A largely helical protein surface that mixes exposed hydrocarbon with charged groups poses a problem of chemical accounting. A partner can gain by covering the nonpolar patches, but any polar group stripped of water along the way needs compensation. The surface in this case belonged to a COX assembly mitochondrial protein from Zoopagales, possibly a single domain of it, and the partner was a helical minibinder of 90 residues.

Target sequence: MHTLTRQEEEQLLTEFQKRARKHCDPAIKAFADCATGRTVSVIWACRPLQREMNACLKSYGESGELERMKLELLRQKRARAAAASQASTAETRSE

Starting binder: SEEEMLEFIDMLIEFLENMGKNYPDAIDKKELENAIKELKEAKKDIRDSYKKGKDKSEIKKKFDKLMKKFSNFFQKLLKKFEEQRKKDQQ

Folding the sequences together gives this model.
């Protein structure tokens, strides 16, 4: 029975968020260009671009990608554990 | 107007919440949570002040002071946002 450690979950979330930002880069860049040189006025002046950026990131978050990444990491952990067990068993039998 | 002030505060809260979700490593989580809490408290204070019929000019002054305070916070936040965006492209 294998679960992800806290560190593994944090690393997975970081990688997921990085993928989301890369996927949505055109929308993020459009907002960033509008936001250059602004402070609180960005909320008003760049609101349509802010909405487009947030919609893209929200859509990516709803894609199931994080859960798919989590399941794949768990599959890899099980495969490594099974391989290690087989190696240990083979070594014991050679006696 | 009351509606305009409350709506703008809601937009600030929404923006900060989304920045926290999407850029958790670039932005101090505790600082962001405190900023959101302060905005929610200010929203309640403004709403309560209008309900009690307090002087509209004084309520506007409180709102303007809040926006000036958050101007510096947003400048810092947007700088960190851009720094993270550049890192993502390397």
């Amino acid at each position: 029975m294998h679960t992800l450690t806290r560190q593994e979950e944090e690393q997975l979330l970081t990688e997921f968020q990085k993928r989301a930002r890369k996927h949505c880069d055109p929308a993020i860049k459009a907002f960033a260009d509008c936001a250059t040189g602004r402070t609180v006025s960005v909320i008003w002046a760049c609101r349509p671009l802010q909405r487009e950026m947030n919609a893209c990131l929200k859509s990516y978050g709803e894609s199931g990608e994080l859960e798919r990444m989590k399941l794949e990491l768990l599959r890899q952990k099980r495969a490594r554990a099974a391989a290690a067990s087989q190696a240990s068993t083979a070594e014991t039998r050679s006696e | 107007s009351e509606e305009e002030m409350l709506e703008f505060i809601d937009m600030l809260i929404e923006f900060l919440e989304n920045m926290g979700k999407n850029y958790p490593d670039a932005i101090d989580k505790k600082e962001l949570e405190n900023a959101i809490k302060e905005l929610k408290e200010a929203k309640k204070d403004i709403r309560d002040s209008y309900k009690k019929g307090k002087d509209k000019s004084e309520i506007k002054k409180k709102f303007d002071k809040l926006m000036k305070k958050f101007s510096n916070f947003f400048q810092k936040l947007l700088k960190k946002f851009e720094e993270q965006r550049k890192k993502d492209q390397q």

All structures and changes in binding came from computation on predicted interfaces, and none was measured. The binder initially laid its first and third helices against the target, with further contacts from the loop after the first helix. Each mutant carried replacements in the binder and was compared with the incumbent, the best design up to that point.

The first mutant was L12M+Y23F+F81Y+D88E. L12 had touched target I43, loop residue Y23 and the salt-bridging D88 had met target R21, and F81 had covered target I28, F31 and A32. Swapping in these residues was predicted to leave a weaker binder. F23 reached further, to target I28 and M53, while M12 and E88 kept the old partners. Y81 hydrogen-bonded to the backbone of target I28 but left F31, perhaps a poor exchange on a nonpolar patch.

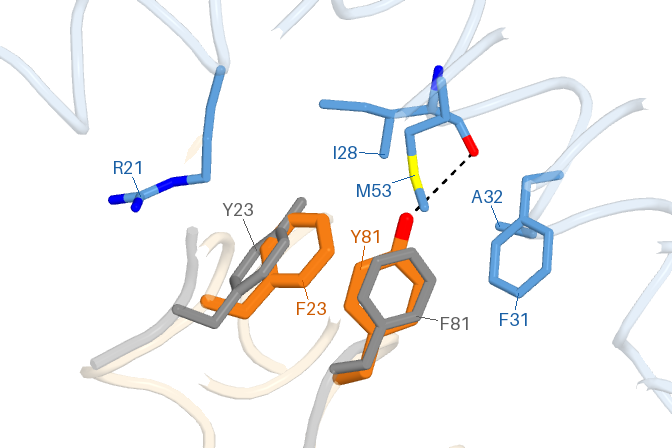
F81Y and Y23F near target R21, I28, F31, A32 and M53, with old side chains gray, new ones orange and target residues blue. Each close-up shows one of several predicted models, with close polar atoms joined by dashes; the discussion ignores those that don't recur across predictions.

S71M+E82M altered the third helix, where S71 had hydrogen-bonded to target T39 and E82 had grazed target A32. Following these replacements, the target was expected to be bound less well. The methionines lay against the same partners, but the binder shifted and its F15 left target I43 and Q50. The added hydrocarbon apparently did not repay the lost hydrogen bond and altered fit.

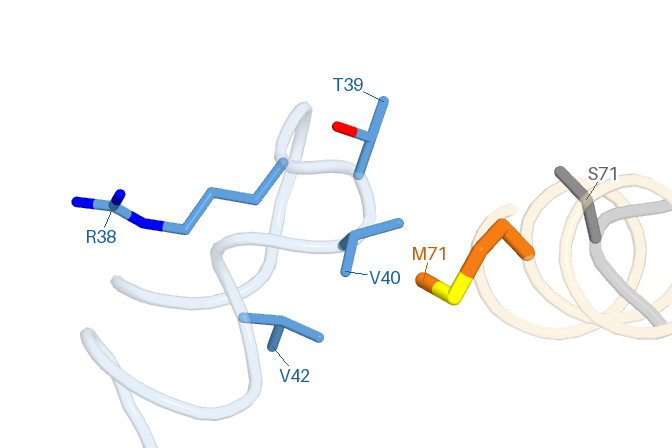
S71M beside target R38, T39, V40 and V42.

F8V+L12W redistributed bulk along the first helix, where F8 had covered target I43 and W44, and L12 had shared I43. The modelled binder now bound less readily. Both new residues kept those partners, yet the pose moved and S71 lost its hydrogen bond to target T39. Shape, as well as hydrophobicity, probably mattered here.

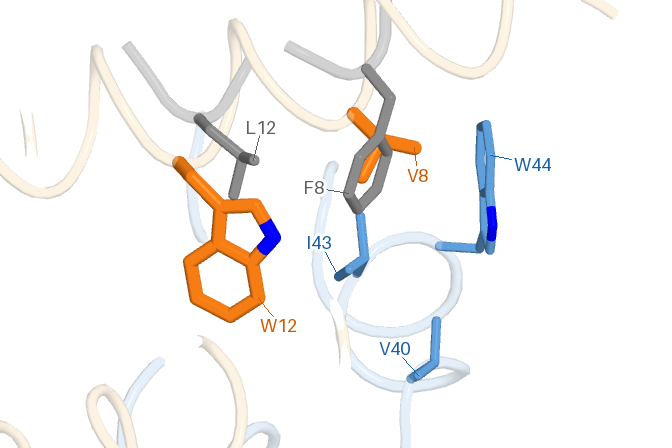
F8V and L12W facing target V40, I43 and W44.

R85K+Q89M changed the end of the third helix. R85 had formed a salt bridge with target D25 while lying along I28, K29 and A32, and Q89 had hydrogen-bonded to the same aspartate. The predicted outlook for binding was strongly negative. K85 retained only target A32, and M89 found no lasting partner. Keeping the positive charge did not keep the bridge, possibly because lysine lacks arginine's reach and broad hydrogen-bonding head.

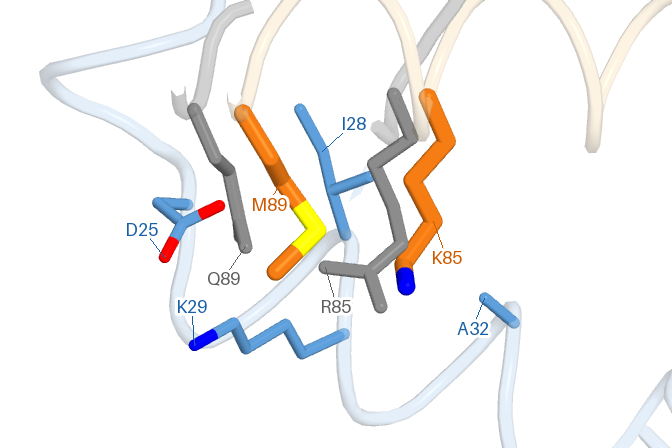
R85K and Q89M with target D25, I28, K29 and A32.

In M11A+E14K+N18Y, all on the first helix, M11 had rested against target I43 and R47, E14 had paired with R47, and N18 had met target N54. Carrying these replacements, the binder was expected to attach far less firmly. No reliable arrangement of the complex emerged. Removing most of the methionine and placing a positive charge near an arginine were both plausible causes.

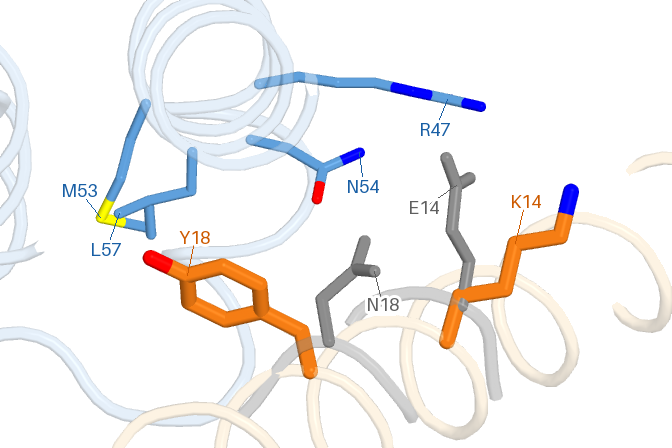
N18Y and E14K near target R47, M53, N54 and L57.

F81H+R85Y replaced neighbors on the third helix: the ring covering target I28, F31 and A32, and the arginine paired with target D25. The exchange gave a much weaker binder in the prediction. Its placement was too uncertain to assign contacts, although histidine is more polar than phenylalanine and tyrosine cannot form a salt bridge like arginine's.

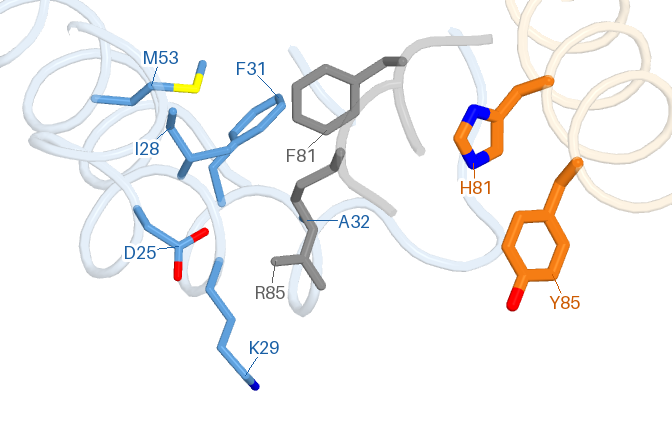
F81H and R85Y, laid onto the earlier design's pose, with target D25, I28, K29, F31, A32 and M53.

F15H+F70E+Q84M came next. F15 had sat among target F31, I43 and Q50, whereas F70 and Q84 had only brushed target V40 and R21, respectively. After these changes, the target was predicted to be held far more poorly, and again the model could not settle on a placement. Making both phenylalanines polar might have disrupted the interface, the binder's own core, or both.

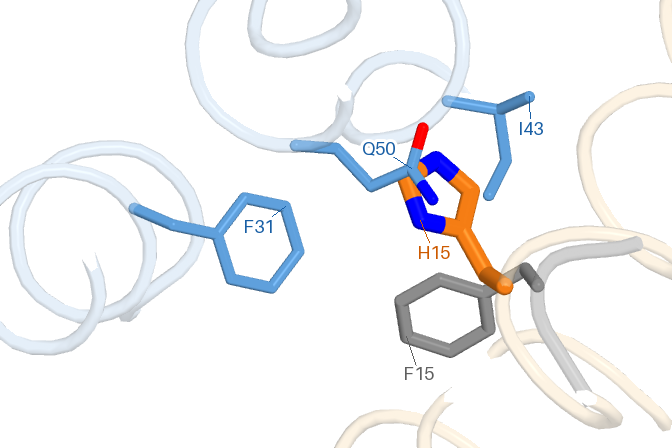
F15H among target F31, I43 and Q50.

N18M+K21E+N22Y+Q89N chiefly altered the end of the first helix. N18 had touched target N54, K21 had made a backbone hydrogen bond to target Q17, and N22 had made one to target R21 while touching L57. Q89 had bonded to target D25. The mutant was predicted to bind more readily and became the incumbent. M18 covered target M53 and L57, while Y22 lay against target Q17, A20 and L57 and hydrogen-bonded to the L57 backbone. The earlier backbone bonds survived, though N89 scarcely reached target D25. Fuller burial around target L57 was the likeliest source of the gain, but no replacement was tested alone.

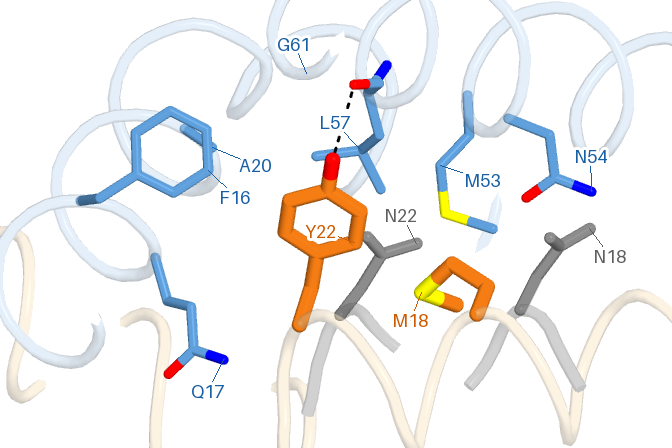
N22Y and N18M with target F16, Q17, A20, M53, N54, L57 and G61.

M11R+Y22T+L78W touched both binding helices. In the new incumbent, M11 had contacted target I43, W44, R47 and Q50, Y22 had spanned target Q17, A20 and L57, and L78 had met target A35. The computed binding outlook was much poorer. W78 reached target F31 and A32, but R11 gave up W44 and Q50, and T22 lost Q17, A20 and the bond to the L57 backbone. Reduced coverage and a positive charge beside target R47 could both have contributed.

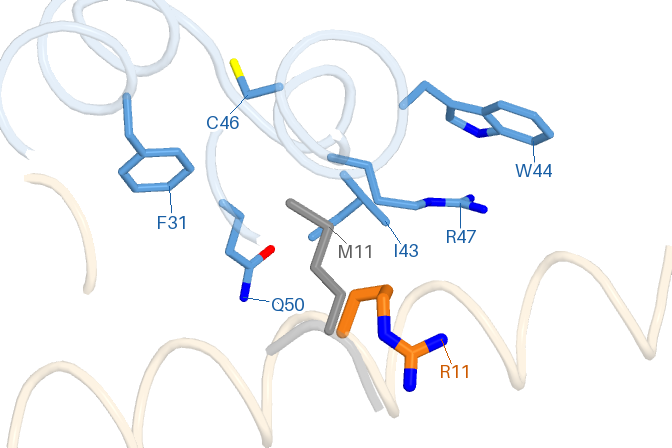
M11R beside target F31, I43, W44, C46, R47 and Q50.

E7I+F15Y+Y22L varied the first helix, where E7 had touched target W44, F15 had touched target F31, and Y22 had anchored at target L57. With these replacements, the modelled attachment was far less firm. I7 only skimmed W44, while Y15 gained partners, including a hydrogen bond to the backbone of target I43. L22 touched target R21, I28 and L57 but lost Q17, A20 and the bond to the L57 backbone, suggesting that hydrocarbon alone could not substitute for tyrosine.

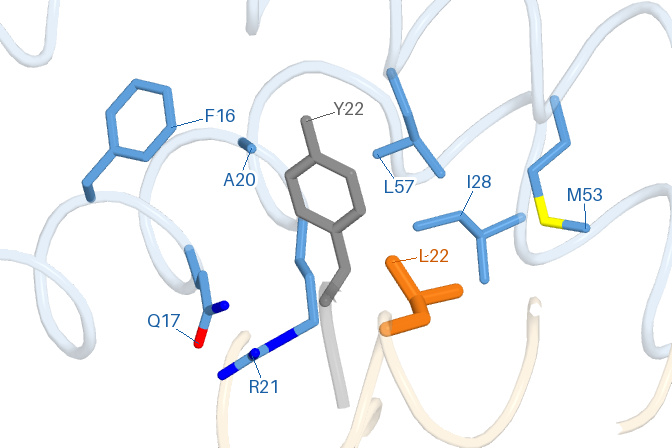
Y22L with target F16, Q17, A20, R21, I28, M53 and L57.

L12I+P24R replaced a leucine then touching target V40 and a loop proline resting on target Q17. Swapping in the pair left an about equally good binder by prediction. I12 met target I43, and R24 formed a salt bridge with target E10, touched L13 and made a backbone hydrogen bond to Q17. Losses elsewhere, including M11's contact with target W44, may have offset these additions. The incumbent stayed.

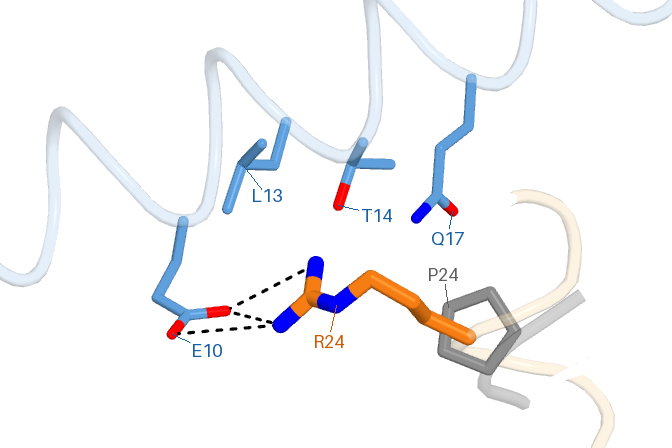
P24R near target E10, L13, T14 and Q17.

P24S+L78F changed the same proline beside target Q17, along with the third-helix leucine on target A35. Following these replacements, the target was expected to be bound better, and the mutant became the incumbent. S24 hydrogen-bonded to target Q17 through both backbone and side chain, F78 reached target F31 and I43, and Y22 gained target F16. Serine supplies donors that proline lacks, and phenylalanine offers a broader nonpolar face, so either could have helped.

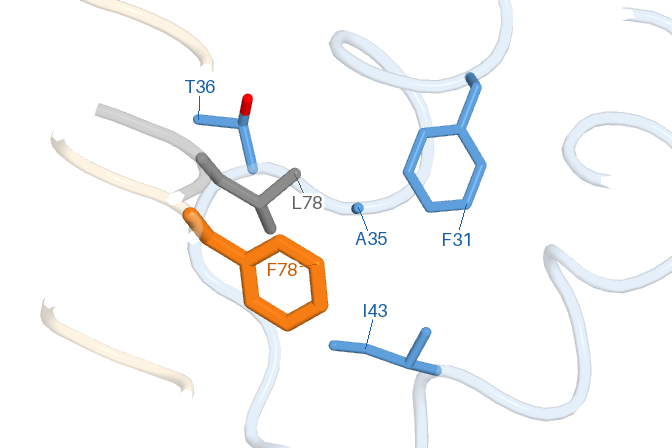
L78F against target F31, A35, T36 and I43.

E7R+E14Q+F81W followed. E7 had by then paired with target R51 as well as touching W44, E14 had lain at the fringe of target Q50 and N54, and F81 had covered target I28, F31, A32 and M53. The modelled binder bound about as before and was not retained. R7 lost the salt bridge, Q14 remained peripheral, and W81 kept all its partners except M53. That bridge seemed dispensable and the larger ring tolerable.

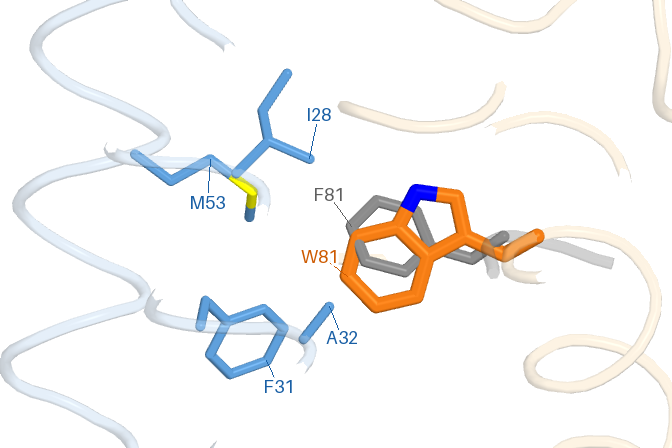
F81W over target I28, F31, A32 and M53.

Y22E+D25N replaced the tyrosine lying on target F16, A20 and L57, and the binder's own loop residue D25, which had touched target T14 and paired with R21. The predicted outlook was sharply negative. E22 lost F16, A20 and the bond to the L57 backbone, while N25 hydrogen-bonded to T14 without the salt bridge. A carboxylate was probably a poor occupant of the tyrosine's nonpolar site, though the loop change may have contributed.

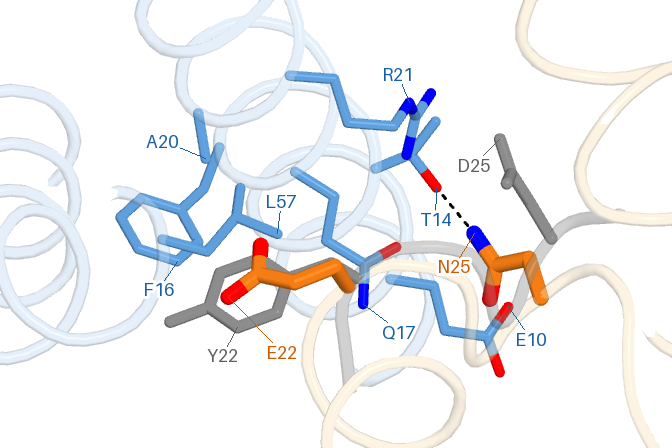
Y22E and D25N with target E10, T14, F16, Q17, A20, R21 and L57.

In E14A+F15Y+E21R, E14 had been marginal to target Q50 and N54, F15 had met target F31, and E21 had bonded through its backbone to target Q17. So equipped, the binder was expected to attach with about equal firmness, and the incumbent stayed. Each position kept its contacts, as suited a backbone bond largely indifferent to side-chain charge. Tolerance of Y15 here suggested that the earlier loss with E7I+F15Y+Y22L lay with its companions, although the background differed.

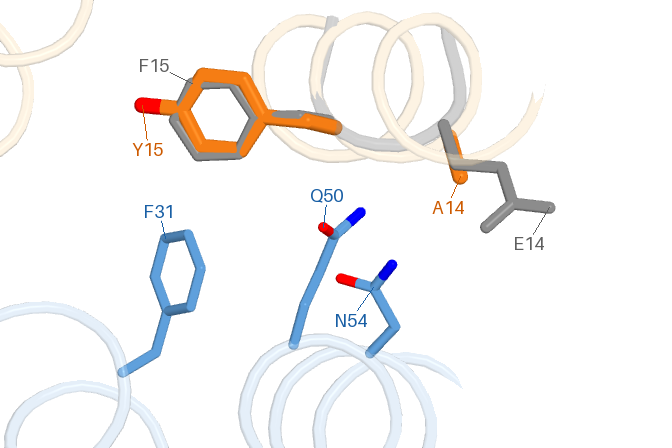
F15Y and E14A near target F31, Q50 and N54.

E4V+D25E+M67A involved E4, which had no lasting target partner, binder D25, engaged with target T14 and R21, and M67, which had brushed target V40. The substitutions were predicted to yield a stronger binder, which became the incumbent. V4 took over target W44 from F8, M11 and F74 gained target V42, and E14 regained its salt bridge to target R47. E25 kept T14 but lost the bridge to R21, and A67 made no steady contact. Repacking around target V42 and W44 may have helped, but the contacts gave no clear explanation.

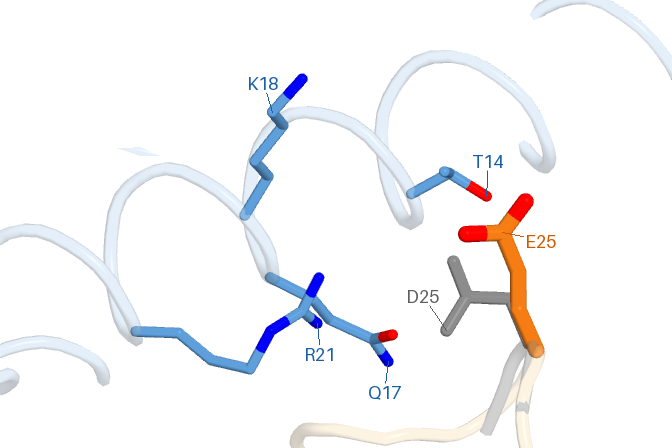
D25E beside target T14, Q17, K18 and R21.

G20F+F78M+F81L altered a glycine just reaching target Q17 and the third-helix rings, F78 over target F31, A32, A35 and T36, and F81 over target I28, F31, A32 and M53. Afterward, the target was predicted to be bound about as well as by the incumbent, which stayed. F20 found no stable partner, M78 kept F31 and A32, and L81 kept only I28. Binder F74 picked up target F31 and A35, perhaps compensating for the smaller side chains.

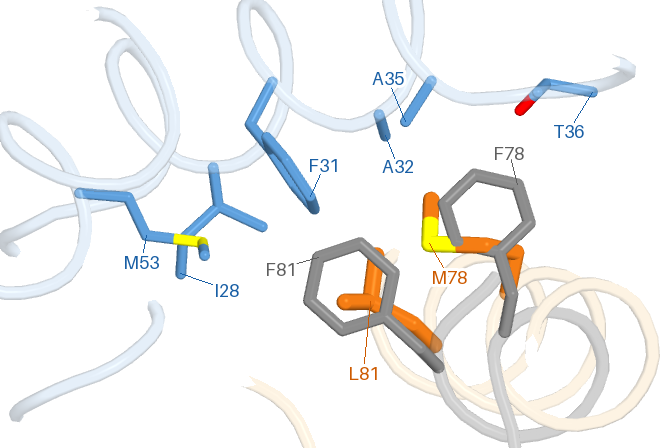
F78M and F81L with target I28, F31, A32, A35, T36 and M53.

Q75L+F81Q+N89Q lay along the third helix. Q75 had skirted target R38 and T39, N89 had skirted target D25, and F81 had occupied the patch around target I28 and F31. The mutant was computed to bind far less readily. L75 and Q89 stayed marginal, Q81 lost steady contact with the patch, and the binder's salt bridges from E7 to target R51 and from E14 to R47 disappeared. Since leucine and tryptophan had been tolerated at 81, lost hydrophobicity was the likeliest cause.

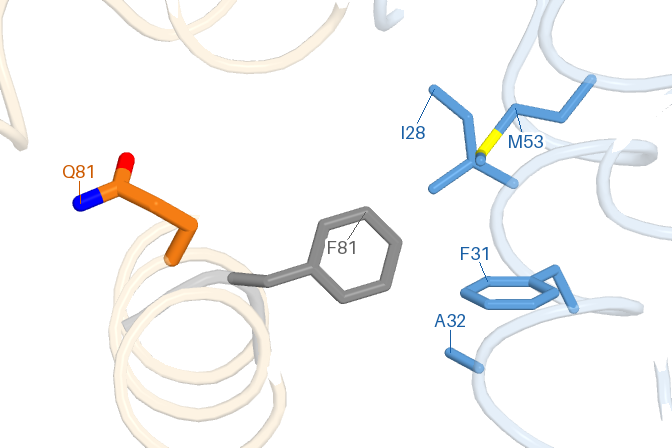
F81Q near target I28, F31, A32 and M53.

The best design overall therefore combined N18M+K21E+N22Y+Q89N, P24S+L78F and E4V+D25E+M67A. Its predicted binding was far better than that of the start, and its interface was modelled with confidence.

Final binder: SEEVMLEFIDMLIEFLEMMGEYYSEAIDKKELENAIKELKEAKKDIRDSYKKGKDKSEIKKKFDKLAKKFSNFFQKLFKKFEEQRKKDNQ

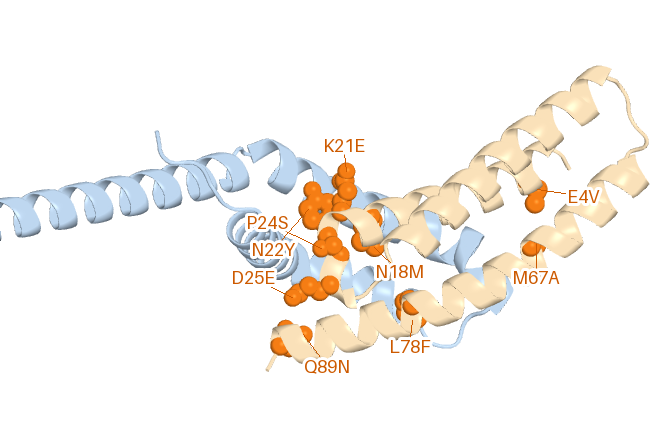
The final complex, with the target pale blue, the binder pale orange and side chains that differ from the start shown as orange spheres.

Taken together, the predictions favored broad nonpolar coverage with polar bonds at its margins, although grouped replacements left individual credit uncertain. They favored tyrosine at binder position 22, covering target F16, A20 and L57 and bonding to the L57 backbone, with methionine at 18 beside it. The patch around target I28, F31 and A32 suited hydrophobic residues at 78 and 81, not necessarily aromatic, and phenylalanine or tyrosine at 15. V4, F8, M11 and F74 covered the target's stretch from V42 to W44. At the margins, the preferred design had serine at 24 for target Q17, arginine at 85 along target I28 and K29, and aspartate at 88 for target R21, whereas charge at 7, 14 and 21 appeared negotiable. The predictions disfavored mutants that removed the tyrosine at 22, put polar residues at 81 or histidine at 15, or replaced M11 or R85.